Designing a minibinder against a phage head-tail joining protein domain-containing protein

The target is a phage head-tail joining protein domain-containing protein from Planctomycetota.

Target sequence: MTNLLKRGIEFLADKLKAYASQTVIYKRGADTVTICATFGKTNYQIEDDSGLKIGGEITDFLFSPSDLIIDGLLTLPKAGDQIQTDSAIYEAQFIGDGCWCYSDPYRKMIRLHTKEI

Starting binder sequence: HIRVRLNPEKNEVELFPTLTASEGGISFWKKLFITAVIMSVLTGKPAEIFIYEKDENGNKKLIMDVILKLTEERKKNVDKIVADVQ

A model of the two together, with the target as the first chain:
């Protein structure tokens, strides 16, 4: 039943935010907002010029859609957005259809695809 | 029935929830989270949680993949985390 899985994913998302997230700075141009994000990863595969398939890994940041409020407006990630952690700056990275997706079928978490810059 | 597979070598926890999972309610999810926390503390590495279900053809389909990474402060407070979750 979707209700039981949905409850479990909601629980997991809540506990990840409470105990396993980090405070990061989300940047869009001159605007910033502080959010709590969890690390993730996305694996991808590309074909090089010689026809060989090369696998890669993208760093993801997972956070609640309700946290992304910029200039008083609830918004979604877009190209050019950045995340600053204590150690590095990451920029939204286009892979396939976009630079972000929902991490779960119930839209409890946004998954932003990034690359360290 | 919910099936769990632990891979301590890779710090991975796999979950296979079922549609009959009234027995797999919040109690199971609490155990999953606590297991990942303890595994991360004991190994010193982040723990990865995979949630699967079976697709129409019986193949496993990844629903969610998350990384549990504890700060050093939270690693010191594991007993409180476990108590709060239980």
């Amino acid at each position: 039943m979707t209700n039981l899985l949905k409850r479990g994913i909601e629980f997991l998302a809540d506990k990840l935010k409470a105990y396993a997230s980090q405070t990061v700075i989300y940047k869009r141009g001159a605007d910033t907002v502080t959010i709590c994000a969890t690390f993730g990863k996305t694996n991808y595969q590309i074909e090089d010029d010689s026809g060989l398939k090369i696998g890669g890994e993208i760093t993801d940041f997972l956070f609640s859609p309700s946290d992304l409020i910029i200039d008083g407006l609830l918004t979604l990630p877009k190209a050019g957005d950045q995340i600053q952690t204590d150690s590095a700056i990451y920029e939204a990275q286009f892979i396939g259809d976009g630079c972000w997706c929902y991490s779960d079928p119930y839209r409890k978490m946004i998954r932003l695809h990034t690359k360290e810059i | 029935h919910i099936r769990v597979r632990l891979n301590p070598e890779k710090n991975e926890v796999e979950l296979f929830p079922t549609l009959t999972a009234s027995e797999g309610g919040i109690s199971f999810w609490k155990k999953l989270f606590i297991t990942a926390v303890i595994m991360s503390v004991l190994t010193g590495k982040p723990a990865e949680i995979f949630i699967y279900e079976k697709d129409e053809n019986g193949n496993k389909k990844l629903i969610m993949d998350v990384i549990l990474k504890l700060t050093e402060e939270r690693k010191k407070n594991v007993d409180k985390i476990v108590a709060d979750v239980q």

All structures and effects on binding described here are computed predictions, not measurements.

The first variant pairs I67V with V85L. Binder I67, on strand 3, lies against target F39, G40 and K41, and binder V85, on helix 2, against target Y19. Introduce both and what you get is a predicted decline in binding. The shorter V67 loses target K41, while L85 adds target K15. Either mutation could be responsible, and neither is kept.

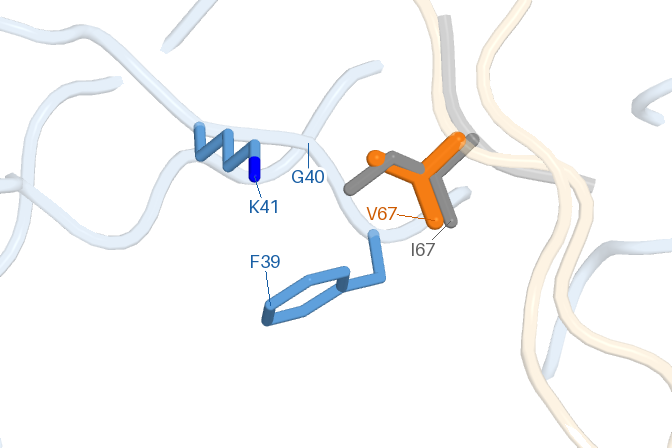
I67V beside target F39, G40 and K41, with the old side chain gray, the new one orange and target residues blue. Dashes in these pictures mark polar contacts in a single prediction; only those that persist from model to model count as bonds in the text.

I51Y changes a strand 2 isoleucine that grazes target L5, I9 and L12. With it in place, the binder is predicted to fall far short of the starting design. No reliable bound arrangement emerges. A bulky ring with a polar tip probably fits poorly beside these aliphatic residues.

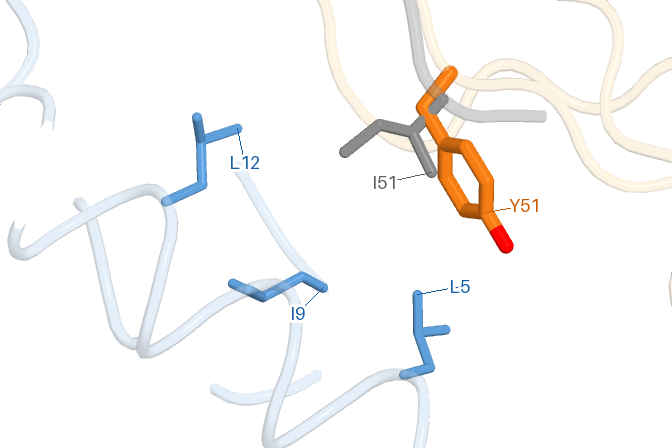
I51Y with target L5, I9 and L12.

I67V returns alongside I81L, altering the isoleucines that meet target F39 to K41 and target Y19, respectively. The computed effect is unfavorable for binding. V67 forms a backbone hydrogen bond with target F39 but leaves G40 and K41. L81 keeps its partner, while binder R74 loses its bonds to target Y19 and S21. Two setbacks cast suspicion on I67V, though neither isolates it.

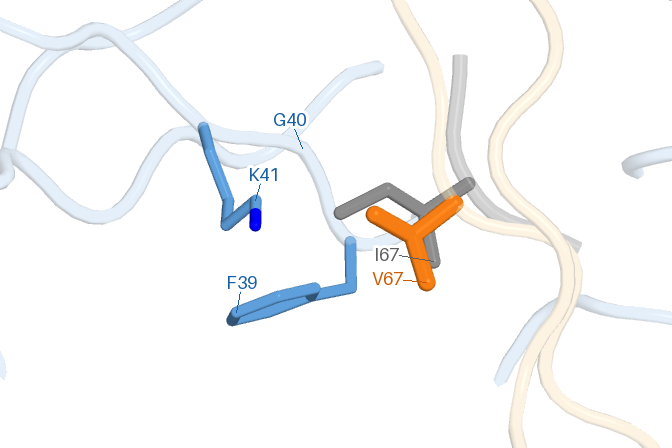
I67V with target F39, G40 and K41.

V66I enlarges a strand 3 valine resting on target L16. Once it is in the sequence, affinity is expected to be lower. I66 also reaches target L12, but binder I63 and M64 lose target P105 and M109, respectively. The extra carbon may nudge the strand out of place.

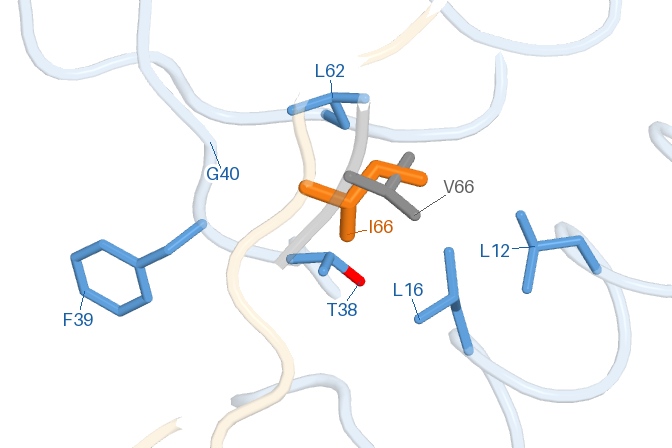
V66I among target L12, L16, T38, F39, G40 and L62.

L19V shortens a loop leucine that only brushes target M1. The prediction is essentially no change from the starting design. V19 has no lasting target contact, suggesting that the original touch contributes little.

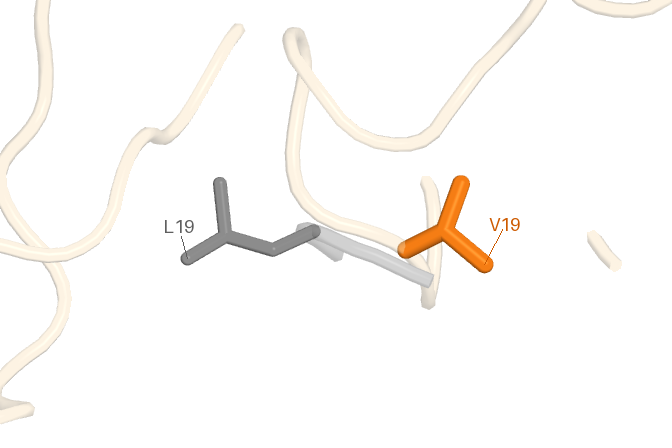
L19V, with the old binder overlaid on the new pose.

A21M and W29F come together. Binder A21, in a loop, skims target L4, while binder W29, on helix 1, covers target L5, G8 and F11. This variant is modelled as affinity-reducing. M21 finds no stable partner, and F29 loses target L5. The smaller ring may cover the target helix less well, but the two mutations cannot be judged separately.

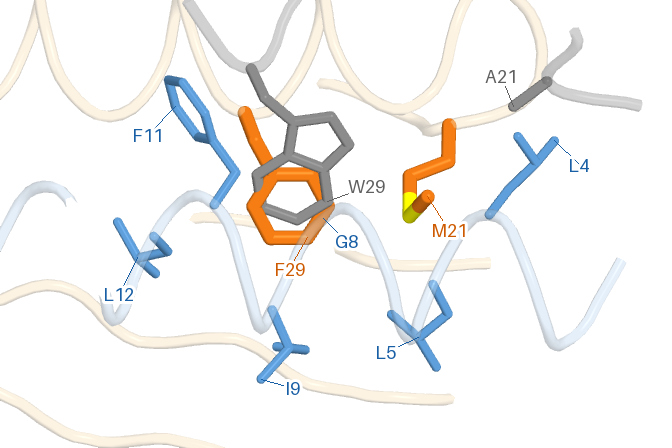
W29F and A21M with target L4, L5, G8, I9, F11 and L12.

M64Q replaces a strand 3 methionine touching target I9, D104 and M109. Introduce it and you get a predicted improvement in binding. Q64 retains target I9 and hydrogen-bonds to target S103, while binder F33 and V66 gain target L12. Glutamine plausibly suits this boundary between helix and polar loop, offering a nonpolar stem and an amide tip. M64Q is carried forward.

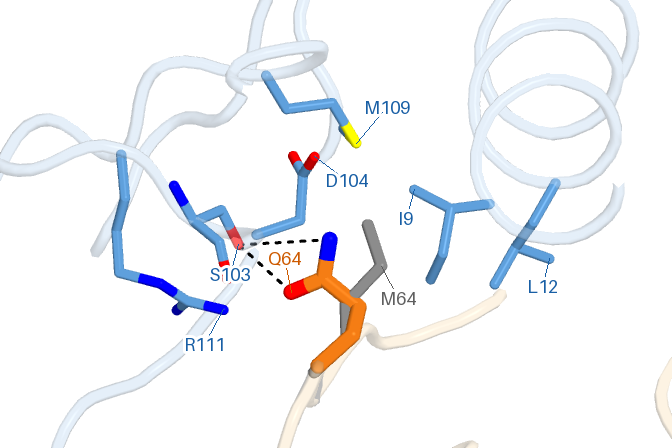
M64Q with target I9, L12, S103, D104, M109 and R111.

E12Q neutralizes a binder loop residue with no persistent target contact. With it in place, the binder roughly matches the best design so far in predicted binding. Q12 is likewise unengaged, so the charge seems unimportant here. The mutation is set aside.

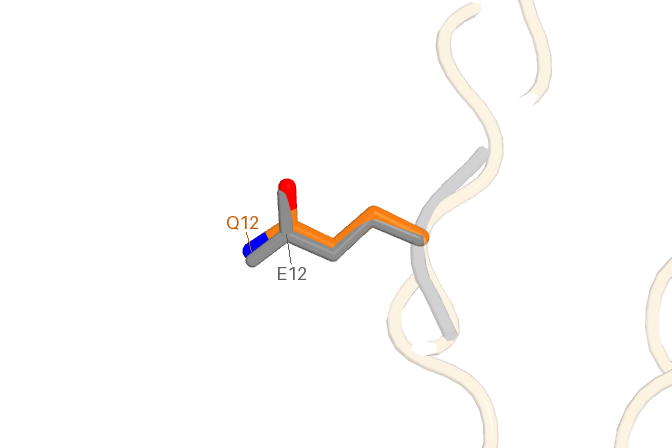
E12Q, with no target residue near enough to draw.

The next variant combines K10E, at a loop position without a regular target partner, and I26A, at a helix 1 position touching target F11. The computed effect is favorable for binding. Neither new residue holds a target contact, but binder W29 and I49 replace F33 and V66 against target L12, and binder I2 meets target L5. This repacking may help, though neither mutation alone can be credited. Both are kept alongside M64Q.

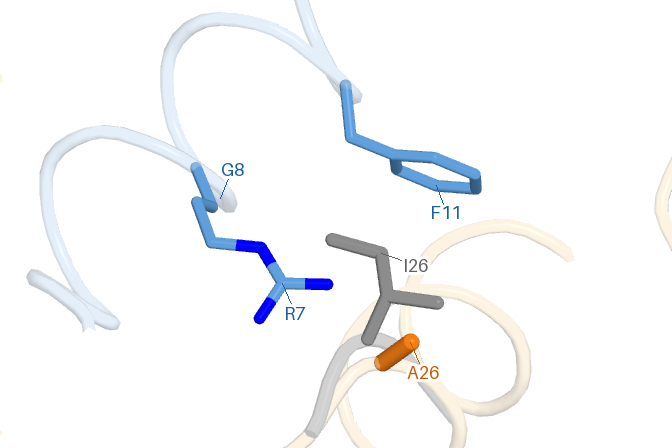
I26A with target R7, G8 and F11.

V85K puts a long, charged side chain where valine meets target Y19. Once it is in the sequence, predicted affinity is lower. K85 does not settle on the target, and binder L68 loses target L16 and A20. A new salt bridge from binder D84 to target K15 apparently cannot repay the lost nonpolar packing.

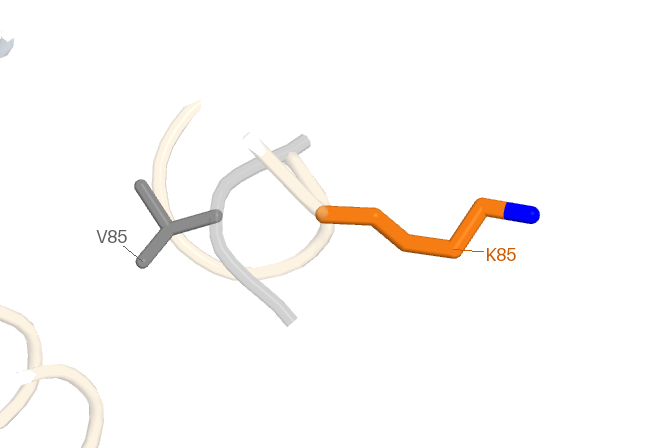
V85K, with the old binder overlaid on the new pose.

K45L and K60V replace lysines in a loop and on strand 3, neither in sustained contact with the target. The modelled result is about level with the best design so far. The new residues also stay unengaged, and added hydrophobicity presumably offers little without a surface to bury against. Neither is kept.

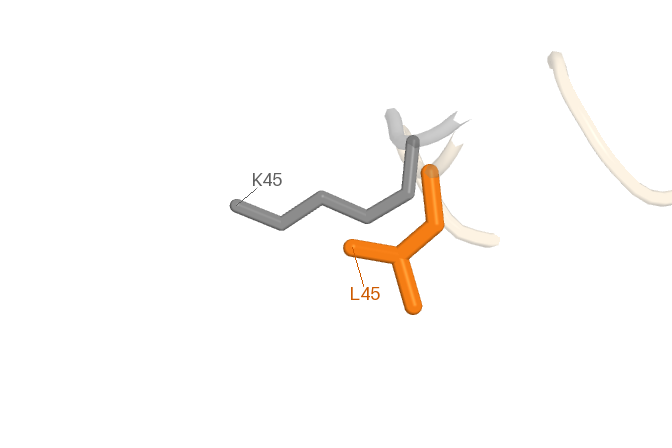
K45L, with no target residue near enough to draw.

V85Y swaps the valine beside target Y19 for an aromatic residue. This is predicted to be an affinity-reducing change. Y85 holds no contact, binder L68 again loses target L16 and A20, and binder R74 loses its bond to target Y19. The resemblance to V85K suggests that size matters here, even without charge.

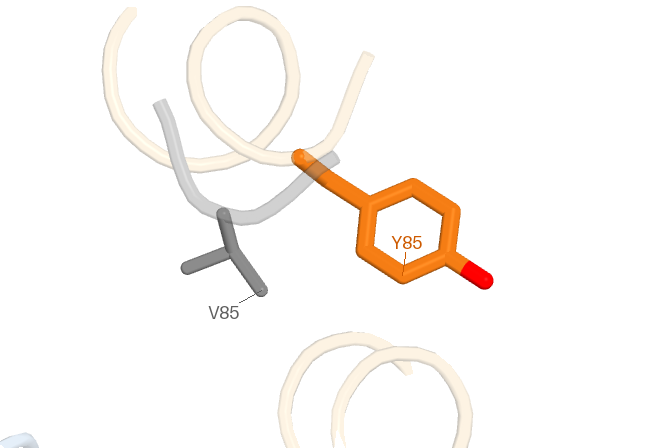
V85Y, with the old binder overlaid on the new pose.

W29S removes a tryptophan that now lies across target G8, F11 and L12 and hydrogen-bonds to the backbone of target L4. Introduce it and predicted binding declines steeply. The binder can no longer be placed with confidence. Glycine leaves room on a helix surface for a broad ring, and serine is probably much too small to fill the space over target G8.

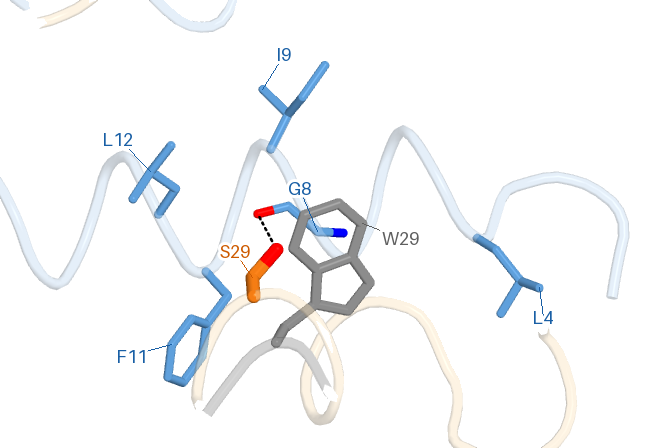
W29S with target L4, G8, I9, F11 and L12.

E48R reverses a charge on strand 2. Binder E48 forms a salt bridge with target K41 in the starting design but has no steady partner by now. With arginine in place, the binder is predicted to outperform the best design so far. R48 hydrogen-bonds to the backbone of target K41, binder I51 and I63 gain target I9, and binder E53 gains target L5. Arginine's reach likely lets it use a backbone carbonyl despite the lysine's like charge. E48R is carried forward.

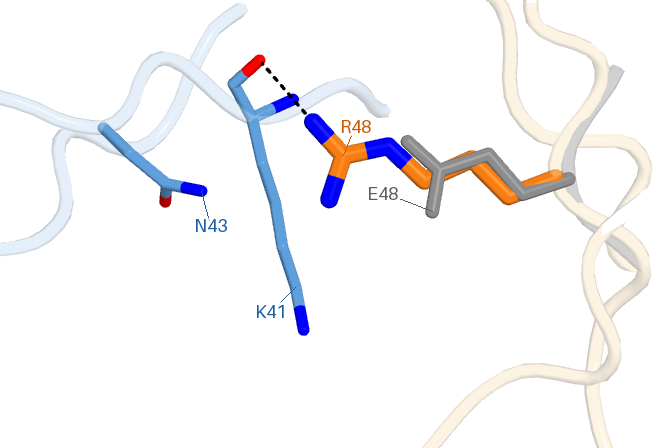
E48R with target K41 and N43.

V85F alters a valine that at this stage only grazes target F11, K15 and Y19. The computed effect is strongly unfavorable for binding. F85 sits against all three, while binder I51 loses target I9. These contacts do not explain so large a drop, although every variant with a larger residue at position 85 fares worse.

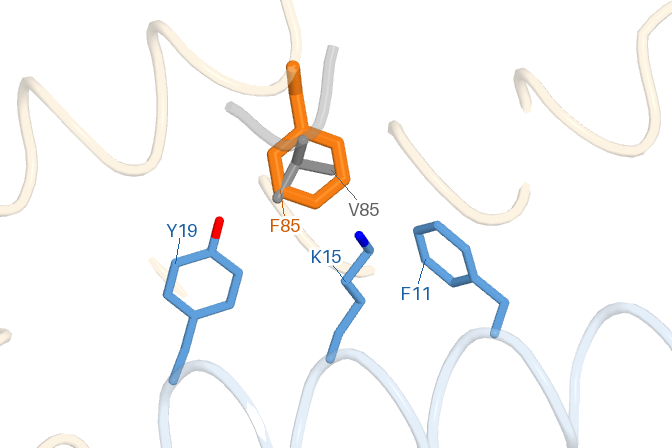
V85F with target F11, K15 and Y19.

E23Y changes a loop glutamate lightly touching target L4 and L5. With tyrosine in the sequence, affinity is expected to be lower. Y23 actually makes firmer contact with target L5, so the contacts leave the decline unexplained.

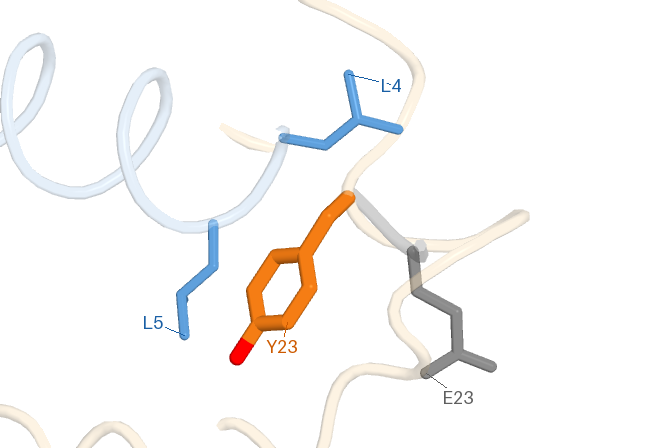
E23Y with target L4 and L5.

E23N puts a small amide in place of the same glutamate near target L4 and L5. The prediction is a regression from the best design so far. N23 only brushes target L4, and binder E53 loses target L5. Both replacements remove a negative charge, which may be what this loop position contributes.

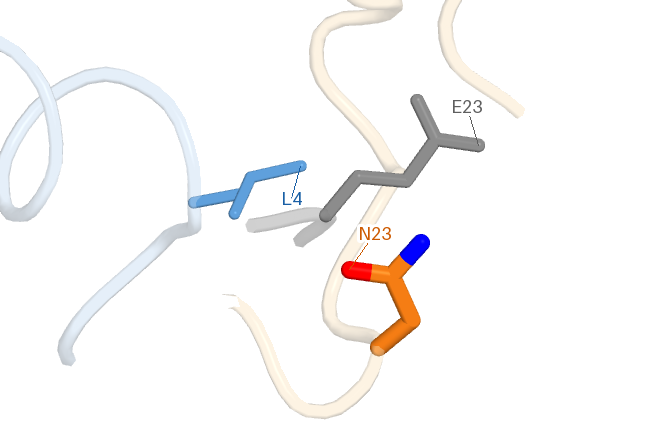
E23N near target L4, with the old binder overlaid on the new pose.

F33W enlarges a helix 1 ring nestled against target K15, L16 and Y19. The variant is modelled as sharply affinity-reducing. W33 keeps those partners and adds target F11, but binder L68 loses target L16 and A20, and binder E53 loses target L5. The larger ring may wedge neighboring surfaces apart.

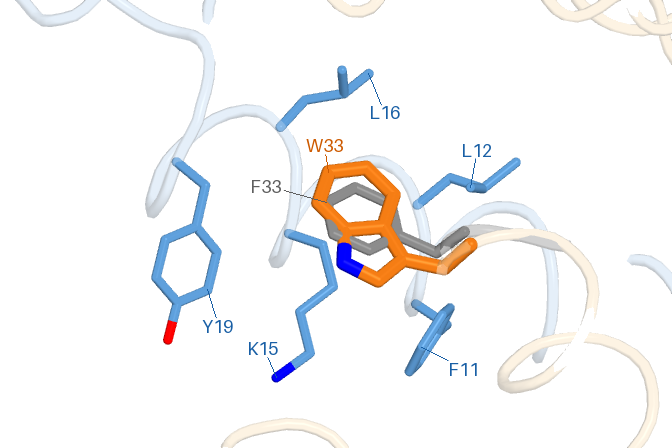
F33W with target F11, L12, K15, L16 and Y19.

The best design overall carries K10E, I26A, E48R and M64Q. It is predicted to bind far better than the starting design, with a confidently modelled interface.

Final binder sequence: HIRVRLNPEENEVELFPTLTASEGGASFWKKLFITAVIMSVLTGKPARIFIYEKDENGNKKLIQDVILKLTEERKKNVDKIVADVQ

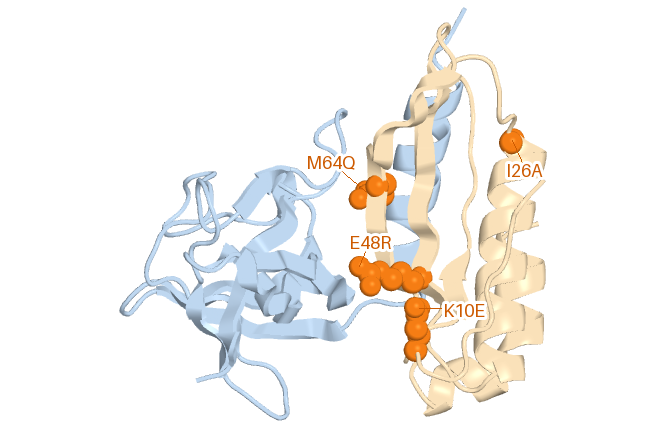
The final complex, with the target pale blue, the binder pale orange and the side chains changed from the start as orange spheres.

The predictions favor a binder that covers the target's helical stretch from L4 to Y19 with closely fitted nonpolar side chains. On the binder, that means tryptophan at 29 over target G8, phenylalanine at 33 against target K15, L16 and Y19, and aliphatic residues at 51, 63, 66, 68 and 81. Binder I67 extends this packing to target F39, G40 and K41.

Around that core, they favor hydrogen bonds: binder Q64 to target S103, binder R48 to the backbone of target K41, and the retained bonds from binder D65 to target R111, binder R74 to the target backbone around Y19, and binder D84 to target Y19. They also favor keeping glutamate at binder position 23. They disfavor shrinking binder W29 or adding bulk at binder positions 33, 51, 66 and 85, even when the larger residue touches more of the target.